The chemical problem at this site was how to cover a greasy patch with charged edges. The target, a response regulator receiver protein from Ferroglobus, offered valine and isoleucine side chains on a helix, with acidic residues at one end and a mix of basic, polar and nonpolar residues in the neighboring loops. All structures and effects described here were computed, and none was confirmed by experiment.

The target sequence: MGLKVLVVEDDPVVREILKTILKDHFVIEADNGEEAVKLYKYHKPDVVLMDIVLPDKDRIQATEEILKEDENAVIIGITAFAAAKKEAMLKAGAKEVIEKPLNRTKILEAIERYAKAK

The starting binder: MRKFSKNFVKILREALKSIEIKSFDEFFEFLKENGGDEEDILVIESMANVLLDDYEDEKEAFKEFLKFIKKILKEQ

Structure prediction before any mutation:
């Protein structure tokens, strides 16, 4: 069953990888946190994949803003930087933070764990 | 848009030219031995993982991986 997945990622290489993993889902793409907040409000996606890159402040702020607007938002972080960035995203309200390198199992199982049809 | 470092791009181009690199293990060993940036390697490794899941034949997965590498180098 295809979910609406908002992918927040400005790296076209990582974006292509995520889209390949998510081939059975409907992917909505944002390049930055501000766009992510707008697209979240507009599309009401079932889950957000938030890639945490440097500088990471706008991703954390977007997570906080989305959850302020929708306390039930499912936001899953992705990072290459495990300890410090993972903690910040979890404090902002992300359900989980996935560490690179990515694979299908890490991504699809996290989506299944938190995102469900209503 | 993500830009791999200039050094990493050079290392990737050298890996593609090598007739001795015929597997994922050899490819990633080459990247590490030549000082490839760890974060850039993690990105490339992510695609290798996806292709290894998608293809039963590891040699076919590696051929697709090299196509991916060529594509991203063309865009740099």
């Amino acid at each position: 069953m295809g979910l609406k997945v908002l992918v927040v990622e400005d790296d076209p290489v990582v974006r292509e990888i995520l889209k390949t993993i998510l081939k059975d889902h409907f992917v909505i793409e944002a390049d930055n946190g501000e766009e992510a907040v707008k697209l979240y409000k507009y599309h009401k996606p079932d889950v957000v994949l938030m890639d945490i890159v440097l500088p990471d402040k706008d991703r954390i702020q977007a997570t906080e803003e989305i959850l302020k607007e929708d306390e039930n938002a499912v936001i899953i972080g992705i990072t290459a930087f495990a300890a410090a960035k993972k903690e910040a995203m979890l404090k902002a309200g992300a359900k989980e933070v996935i560490e690179k390198p990515l694979n299908r199992t890490k991504i699809l199982e996290a989506i299944e764990r938190y995102a469900k049809a209503k | 848009m993500r830009k791999f470092s200039k050094n990493f791009v050079k290392i990737l181009r050298e890996a593609l030219k090598s007739i001795e690199i015929k597997s994922f293990d050899e490819f990633f060993e080459f990247l590490k031995e030549n000082g490839g940036d760890e974060e850039d390697i993690l990105v490339i490794e992510s695609m290798a993982n996806v292709l290894l899941d998608d293809y039963e034949d590891e040699k076919e997965a590696f051929k697709e991986f090299l196509k991916f590498i060529k594509k991203i180098l063309k865009e740099q």

In the starting model, the binder's third helix ran across the target's Val13, Val14, Ile17 and Ile21 and along its loop from Lys100 to Asn103. The binder's N-terminal loop reached target residues Asp10 to Val13, and its fourth helix met Val13 and Glu16. Each variant was built from and compared with the best design up to that point, called the parent sequence.

Glu45Asp/Asp53Arg was predicted to destabilize the complex severely. The binder's Glu45 had rested against the target's Pro101, while Asp53, also on the third helix, had only grazed Asn103 and Arg104. The variant could not be placed reliably on the target. An arginine facing Arg104 might have been repelled, but the shortening at position 45 could also have contributed.

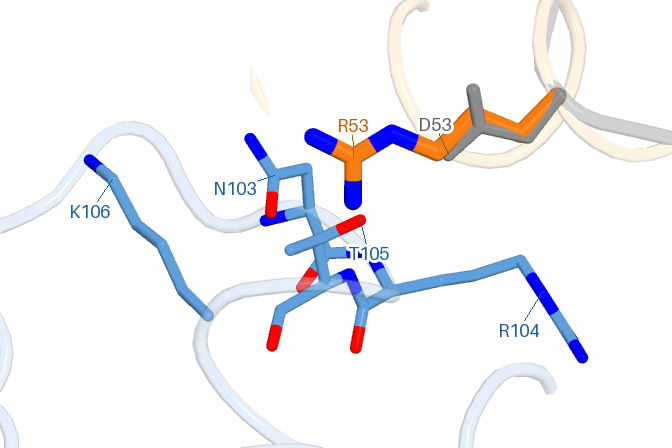
Asp53Arg overlaid on the parent's pose, with the old side chain in gray, the new one in orange and target residues Asn103 to Lys106 in blue. Each close-up shows one of several predicted models, with close polar atoms joined by dashes; only those that persist from model to model count as bonds in the text.

Glu45Lys came out behind in the prediction. The lysine did not keep the contact with the target's Pro101, and the binder's Glu39 lost touch with the target's Ala80. A positive charge may have been poorly suited to a loop that already carried Lys100.

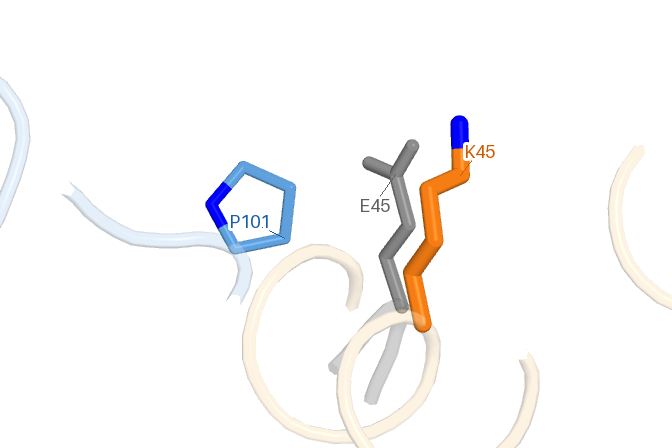
Glu45Lys with the target's Pro101.

Glu39Asp, on the same helix, was predicted to be harmful. Glutamate had reached the target's Ala80, whereas aspartate made no lasting contact, and a new salt bridge from the binder's Asp54 to the target's Lys23 did not compensate. Since the charge was unchanged, the missing methylene group probably left the side chain too short.

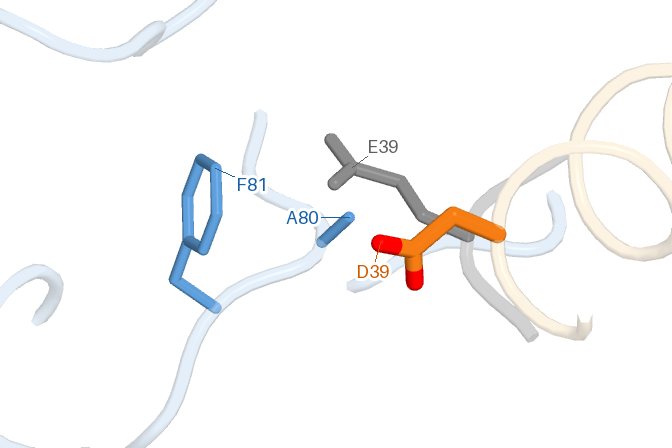
Glu39Asp beside target residues Ala80 and Phe81.

Glu45Gly was predicted to weaken binding. The contact with the target's Pro101 went with the side chain, and the binder's Glu39, Leu42 and Val43 lost their contacts with Ala80, Pro101 and Val14, respectively. Farther along, Met47 gained the target's Thr20 and Asp54 paired with its Lys23. This pattern suggested that the helix had shifted, perhaps because glycine offered neither packing surface nor much helical stability.

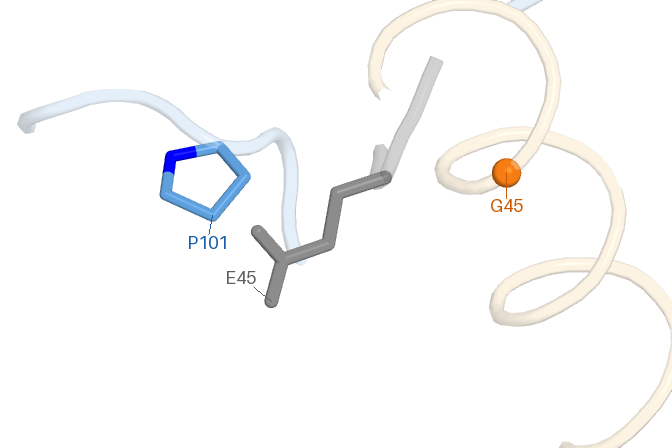
Glu45Gly next to the target's Pro101.

With Asn49Leu/Phe68Leu, the prediction fell behind the parent sequence. The binder's Asn49 had formed a hydrogen bond to the backbone of the target's Leu102. Leucine touched Pro101 and Asn103, but its side chain could not supply that bond. On the fourth helix, Leu68 gave up the phenylalanine's contacts with the target's Val13 and Glu16, and the salt bridge from the binder's Lys71 to Glu16 disappeared. Either change could have been responsible.

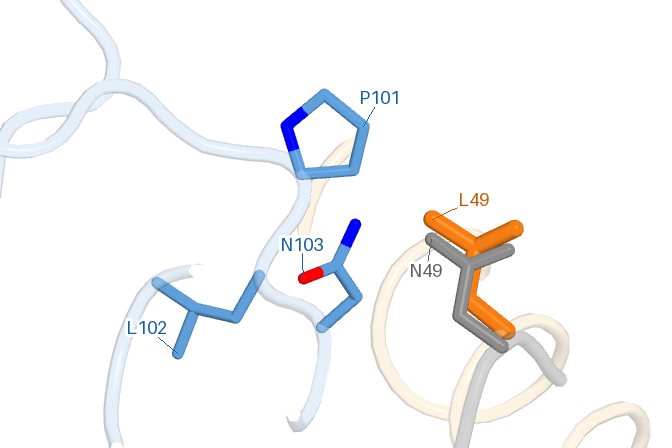
Asn49Leu with target residues Pro101, Leu102 and Asn103.

Arg2Pro/Glu39Ser was predicted to be very harmful. The binder's Arg2 had lain against the target's Asp11 and formed a salt bridge with it, and Glu39 had touched Ala80. Proline removed the charge and constrained the loop, while serine had less reach than glutamate. No dependable binding arrangement emerged, so the damage could not be traced to particular contacts.

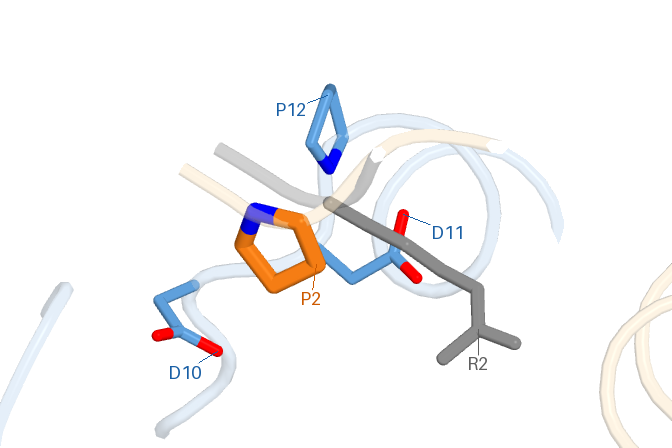
Arg2Pro near target residues Asp10, Asp11 and Pro12.

Asp53Glu was predicted to stabilize the complex. Where aspartate had only skimmed the target, glutamate settled against Asn103 and Arg104 and made hydrogen bonds to the backbone of Arg104 and Thr105, as well as to the Thr105 side chain. These residues began a target helix, where exposed backbone NH groups tend to welcome a carboxylate, and the extra methylene apparently brought it within range. The change was carried forward.

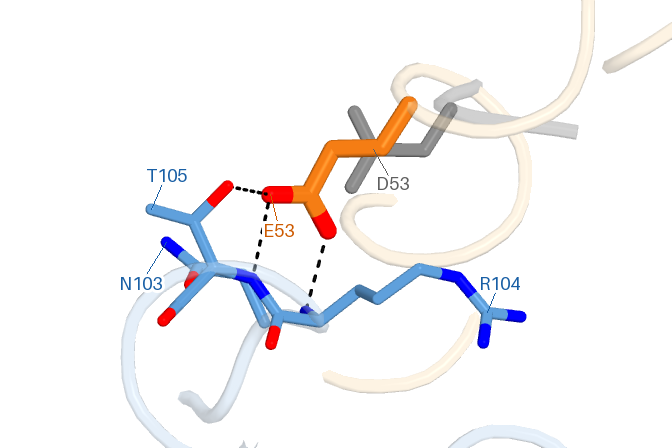
Asp53Glu with target residues Asn103, Arg104 and Thr105.

Phe4Ile/Val43Ala was predicted to be harmless but brought no clear gain, and it was not kept. In the binder's N-terminal loop, Ile4 touched the target's Val13 as phenylalanine had. On the third helix, Ala43 retained Val13 but no longer reached Val14. Meanwhile, the binder's Met1 gained contacts with the target's Asp10 and Arg15, and Arg2 formed a backbone hydrogen bond with Asp10, which may have offset the loss.

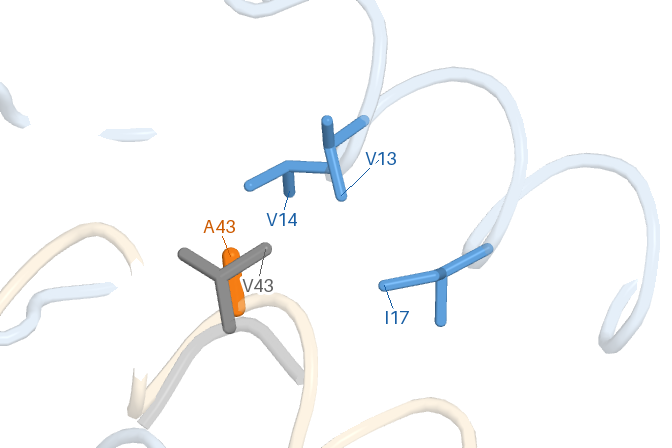
Val43Ala facing target residues Val13, Val14 and Ile17.

The pair Glu45Gln/Met47Leu was predicted to destabilize the complex. Gln45 still lay against the target's Pro101, but without a charge. Leu47 kept Ile17 and lost Thr20, which the methionine had reached in this parent sequence. The binder's Ser46 also slipped off Ile17, Phe68 left Val13, and Glu53 lost its bond to the Thr105 backbone. The cause could have been the missing charge, the branched leucine or both.

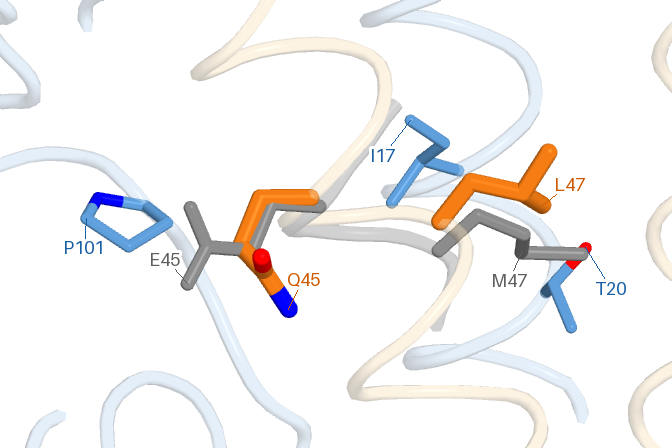
Met47Leu and Glu45Gln with target residues Ile17, Thr20 and Pro101.

For Arg2His, the prediction was weaker binding. Arginine's salt bridge to the target's Asp11 gave way to glancing contact with Asp11 and Pro12. Histidine, being shorter and mostly uncharged at neutral pH, was probably a poor partner for this acidic loop.

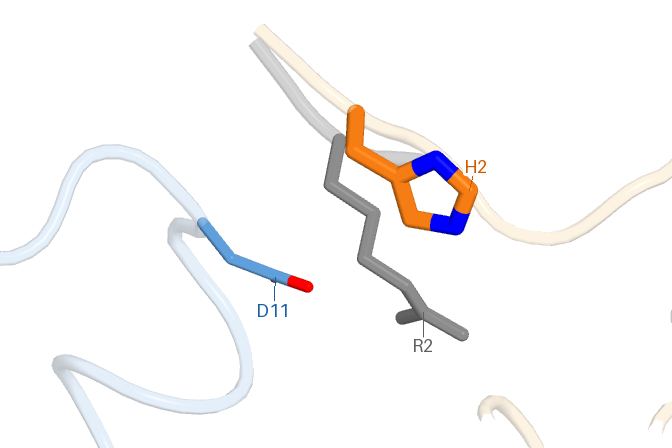
Arg2His beside the target's Asp11.

One residue along, Lys3Leu came out ahead in the prediction and joined the parent sequence. Neither lysine nor leucine made persistent contact with the target, so the contacts did not explain the gain. An effect on the shape of the binder's own loop was one possibility.

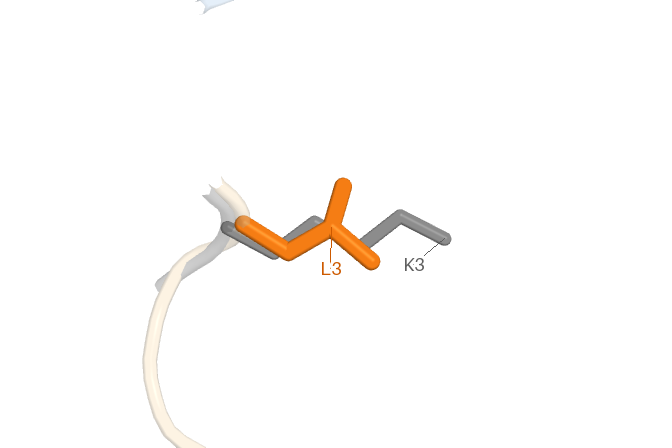
Lys3Leu, with no target residue near enough to be drawn.

Met1Arg/Asp54Trp was predicted to weaken binding greatly, and its position on the target became uncertain. The binder's Met1 had leaned on the target's Pro12, while Asp54, on the third helix, had formed a salt bridge with Arg104. One change put a charge in place of a nonpolar contact, and the other put a bulky ring in place of an ion pair. Their separate costs were unknown.

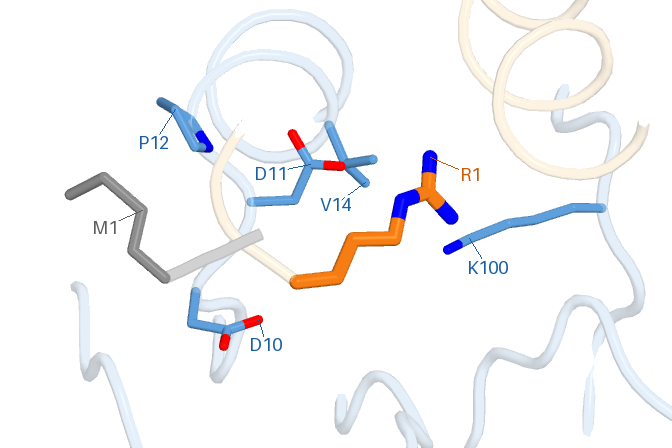
Met1Arg overlaid on the parent's pose, near target residues Asp10, Asp11, Pro12, Val14 and Lys100.

Phe68Met/Glu75Lys, both on the fourth helix, left the prediction about level and was set aside. Met68 did not maintain the ring's contacts with the target's Val13, Glu16 and Ile17. Lys75 removed a negative charge near Glu16 without forming a stable contact of its own. The binder's Leu42 gained Ala80, but Glu53 lost its bonds to Thr105 and Lys71 its salt bridge to Glu16. Either the effects canceled or these contacts mattered little.

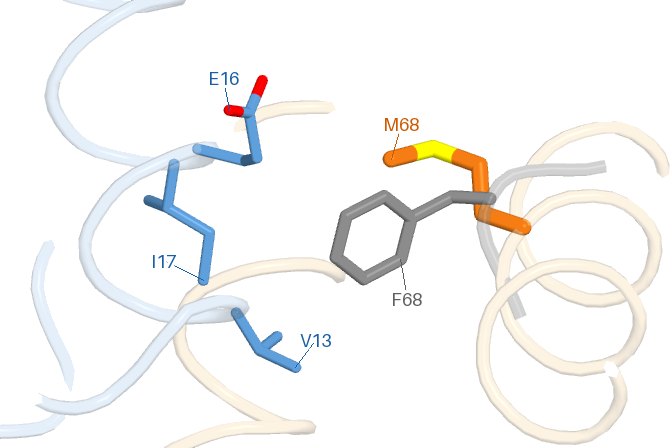
Phe68Met with target residues Val13, Glu16 and Ile17.

Ser46Asn/Glu53Lys came out far behind in the prediction. The binder's small Ser46 had fitted against the target's Ile17 and Leu102 and formed a hydrogen bond to the Leu102 backbone, so asparagine may have been crowded there. Lysine at position 53 replaced the carboxylate that had engaged Arg104 and Thr105 with a positive charge. Both explanations remained tentative, because the variant yielded no trustworthy model of the complex.

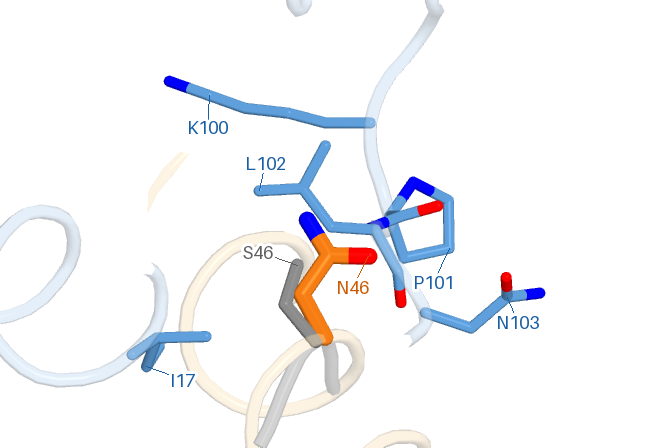
Ser46Asn overlaid on the parent's pose, with target residues Ile17 and Lys100 to Asn103.

Val43Thr/Phe68Glu was predicted to strengthen binding, and both changes were carried forward. Threonine, similar in shape to valine, preserved the contacts with the target's Val13 and Val14, while Glu68 dropped those with Val13, Glu16 and Ile17. The binder's Leu42 gained Ala80, and Glu53 exchanged its Asn103 contact and its bonds to Thr105 for a salt bridge with Arg104. The third helix may have seated differently, although neither change could be credited alone. The ring at position 68 was evidently dispensable in this combination.

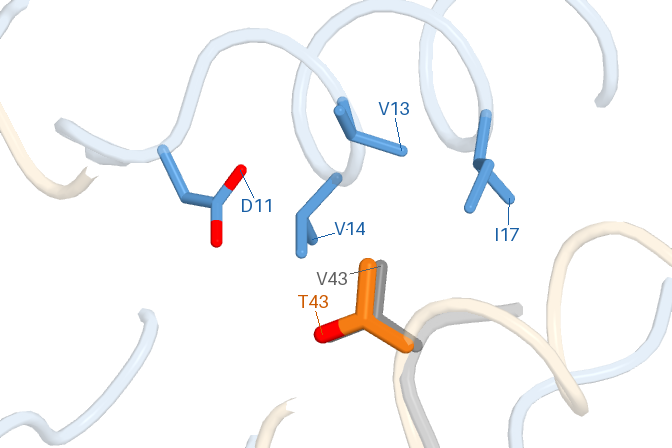
Val43Thr with target residues Asp11, Val13, Val14 and Ile17.

Arg2Asn was predicted to be harmful. Arginine had provided packing and a salt bridge with the target's Asp11, plus a backbone hydrogen bond to Asp10. Asparagine held none of these, and a new contact between the binder's Leu3 and the target's Pro12 did not make up for them. As with histidine, the likely shortcomings were length and charge.

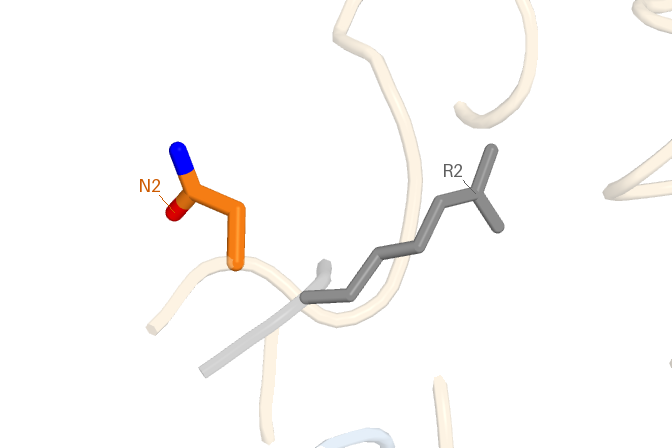
Arg2Asn with the earlier binder overlaid on the new pose and no target residue close enough to show.

Glu53Leu was predicted to destabilize the complex by a large margin. Leucine still touched the target's Arg104, but it could form neither the salt bridge nor the hydrogen bond to that residue's backbone. The binder's neighboring Asp54 lost its own salt bridge to Arg104 as well. This single change suggested that position 53 worked through its carboxylate, for which nonpolar contact was no substitute.

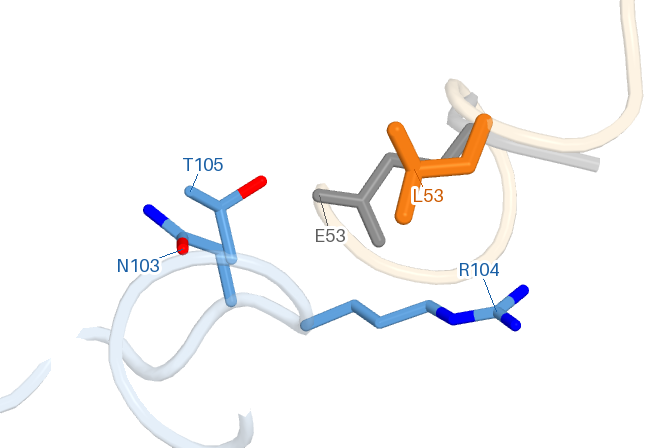
Glu53Leu beside target residues Asn103, Arg104 and Thr105.

Met1Ile made no real difference to the prediction and was not adopted. Isoleucine rested on the target's Pro12 just as methionine had, suggesting that either nonpolar side chain could cover the proline ring.

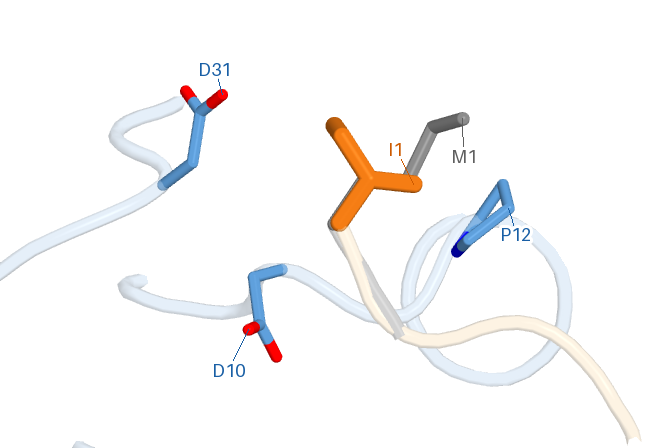
Met1Ile near target residues Asp10, Pro12 and Asp31.

Glu38Lys was predicted to be harmless, and the parent sequence stayed as it was. Although this position lay on the third helix beside Glu39, neither side chain engaged the target consistently, which probably explained why reversing the charge mattered so little.

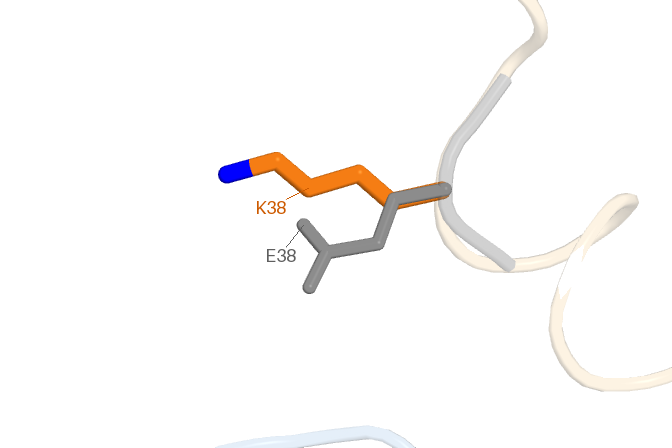
Glu38Lys, with no target residue within drawing distance.

The best design overall was therefore Lys3Leu/Val43Thr/Asp53Glu/Phe68Glu. It came out far ahead of the starting binder in the prediction, with a confidently modeled interface.

Its sequence: MRLFSKNFVKILREALKSIEIKSFDEFFEFLKENGGDEEDILTIESMANVLLEDYEDEKEAFKEFLKEIKKILKEQ

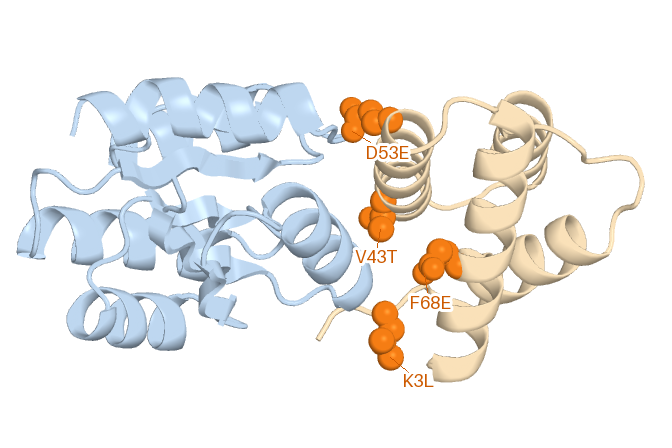
The final complex, with the target in pale blue, the binder in pale orange and the side chains that differ from the start as orange spheres.

Taken together, the predictions favored a binder helix laid across the nonpolar patch and held by complementary charges on either side. The clearest preferences were for glutamate at binder position 53, long enough to reach the backbone and side chain of the target's Arg104, and arginine at position 2, facing Asp11. Glutamate was also preferred at positions 39 and 45, against the target's Ala80 and Phe81 and its Pro101, respectively.

Between those anchors, the favored design used Leu42, Thr43, Met47, Val50 and Ile72 to cover the target's nonpolar side chains. The small Ser46 and polar Asn49 bonded to the target's Leu102 backbone, and Asp54 gave Arg104 another acidic partner. None of these residues was tested alone, so the case for them was less direct. Binder position 1 accepted methionine or isoleucine, position 38 took either charge, position 68 did not need an aromatic ring, and leucine beat lysine at position 3 for reasons that remained unclear.

The predictions argued against shortening Glu39, putting lysine or glycine at position 45, trading Arg2 for a shorter neutral residue and, above all, replacing Glu53 with leucine. A positive charge at position 53 also looked best avoided, although it appeared only alongside other changes.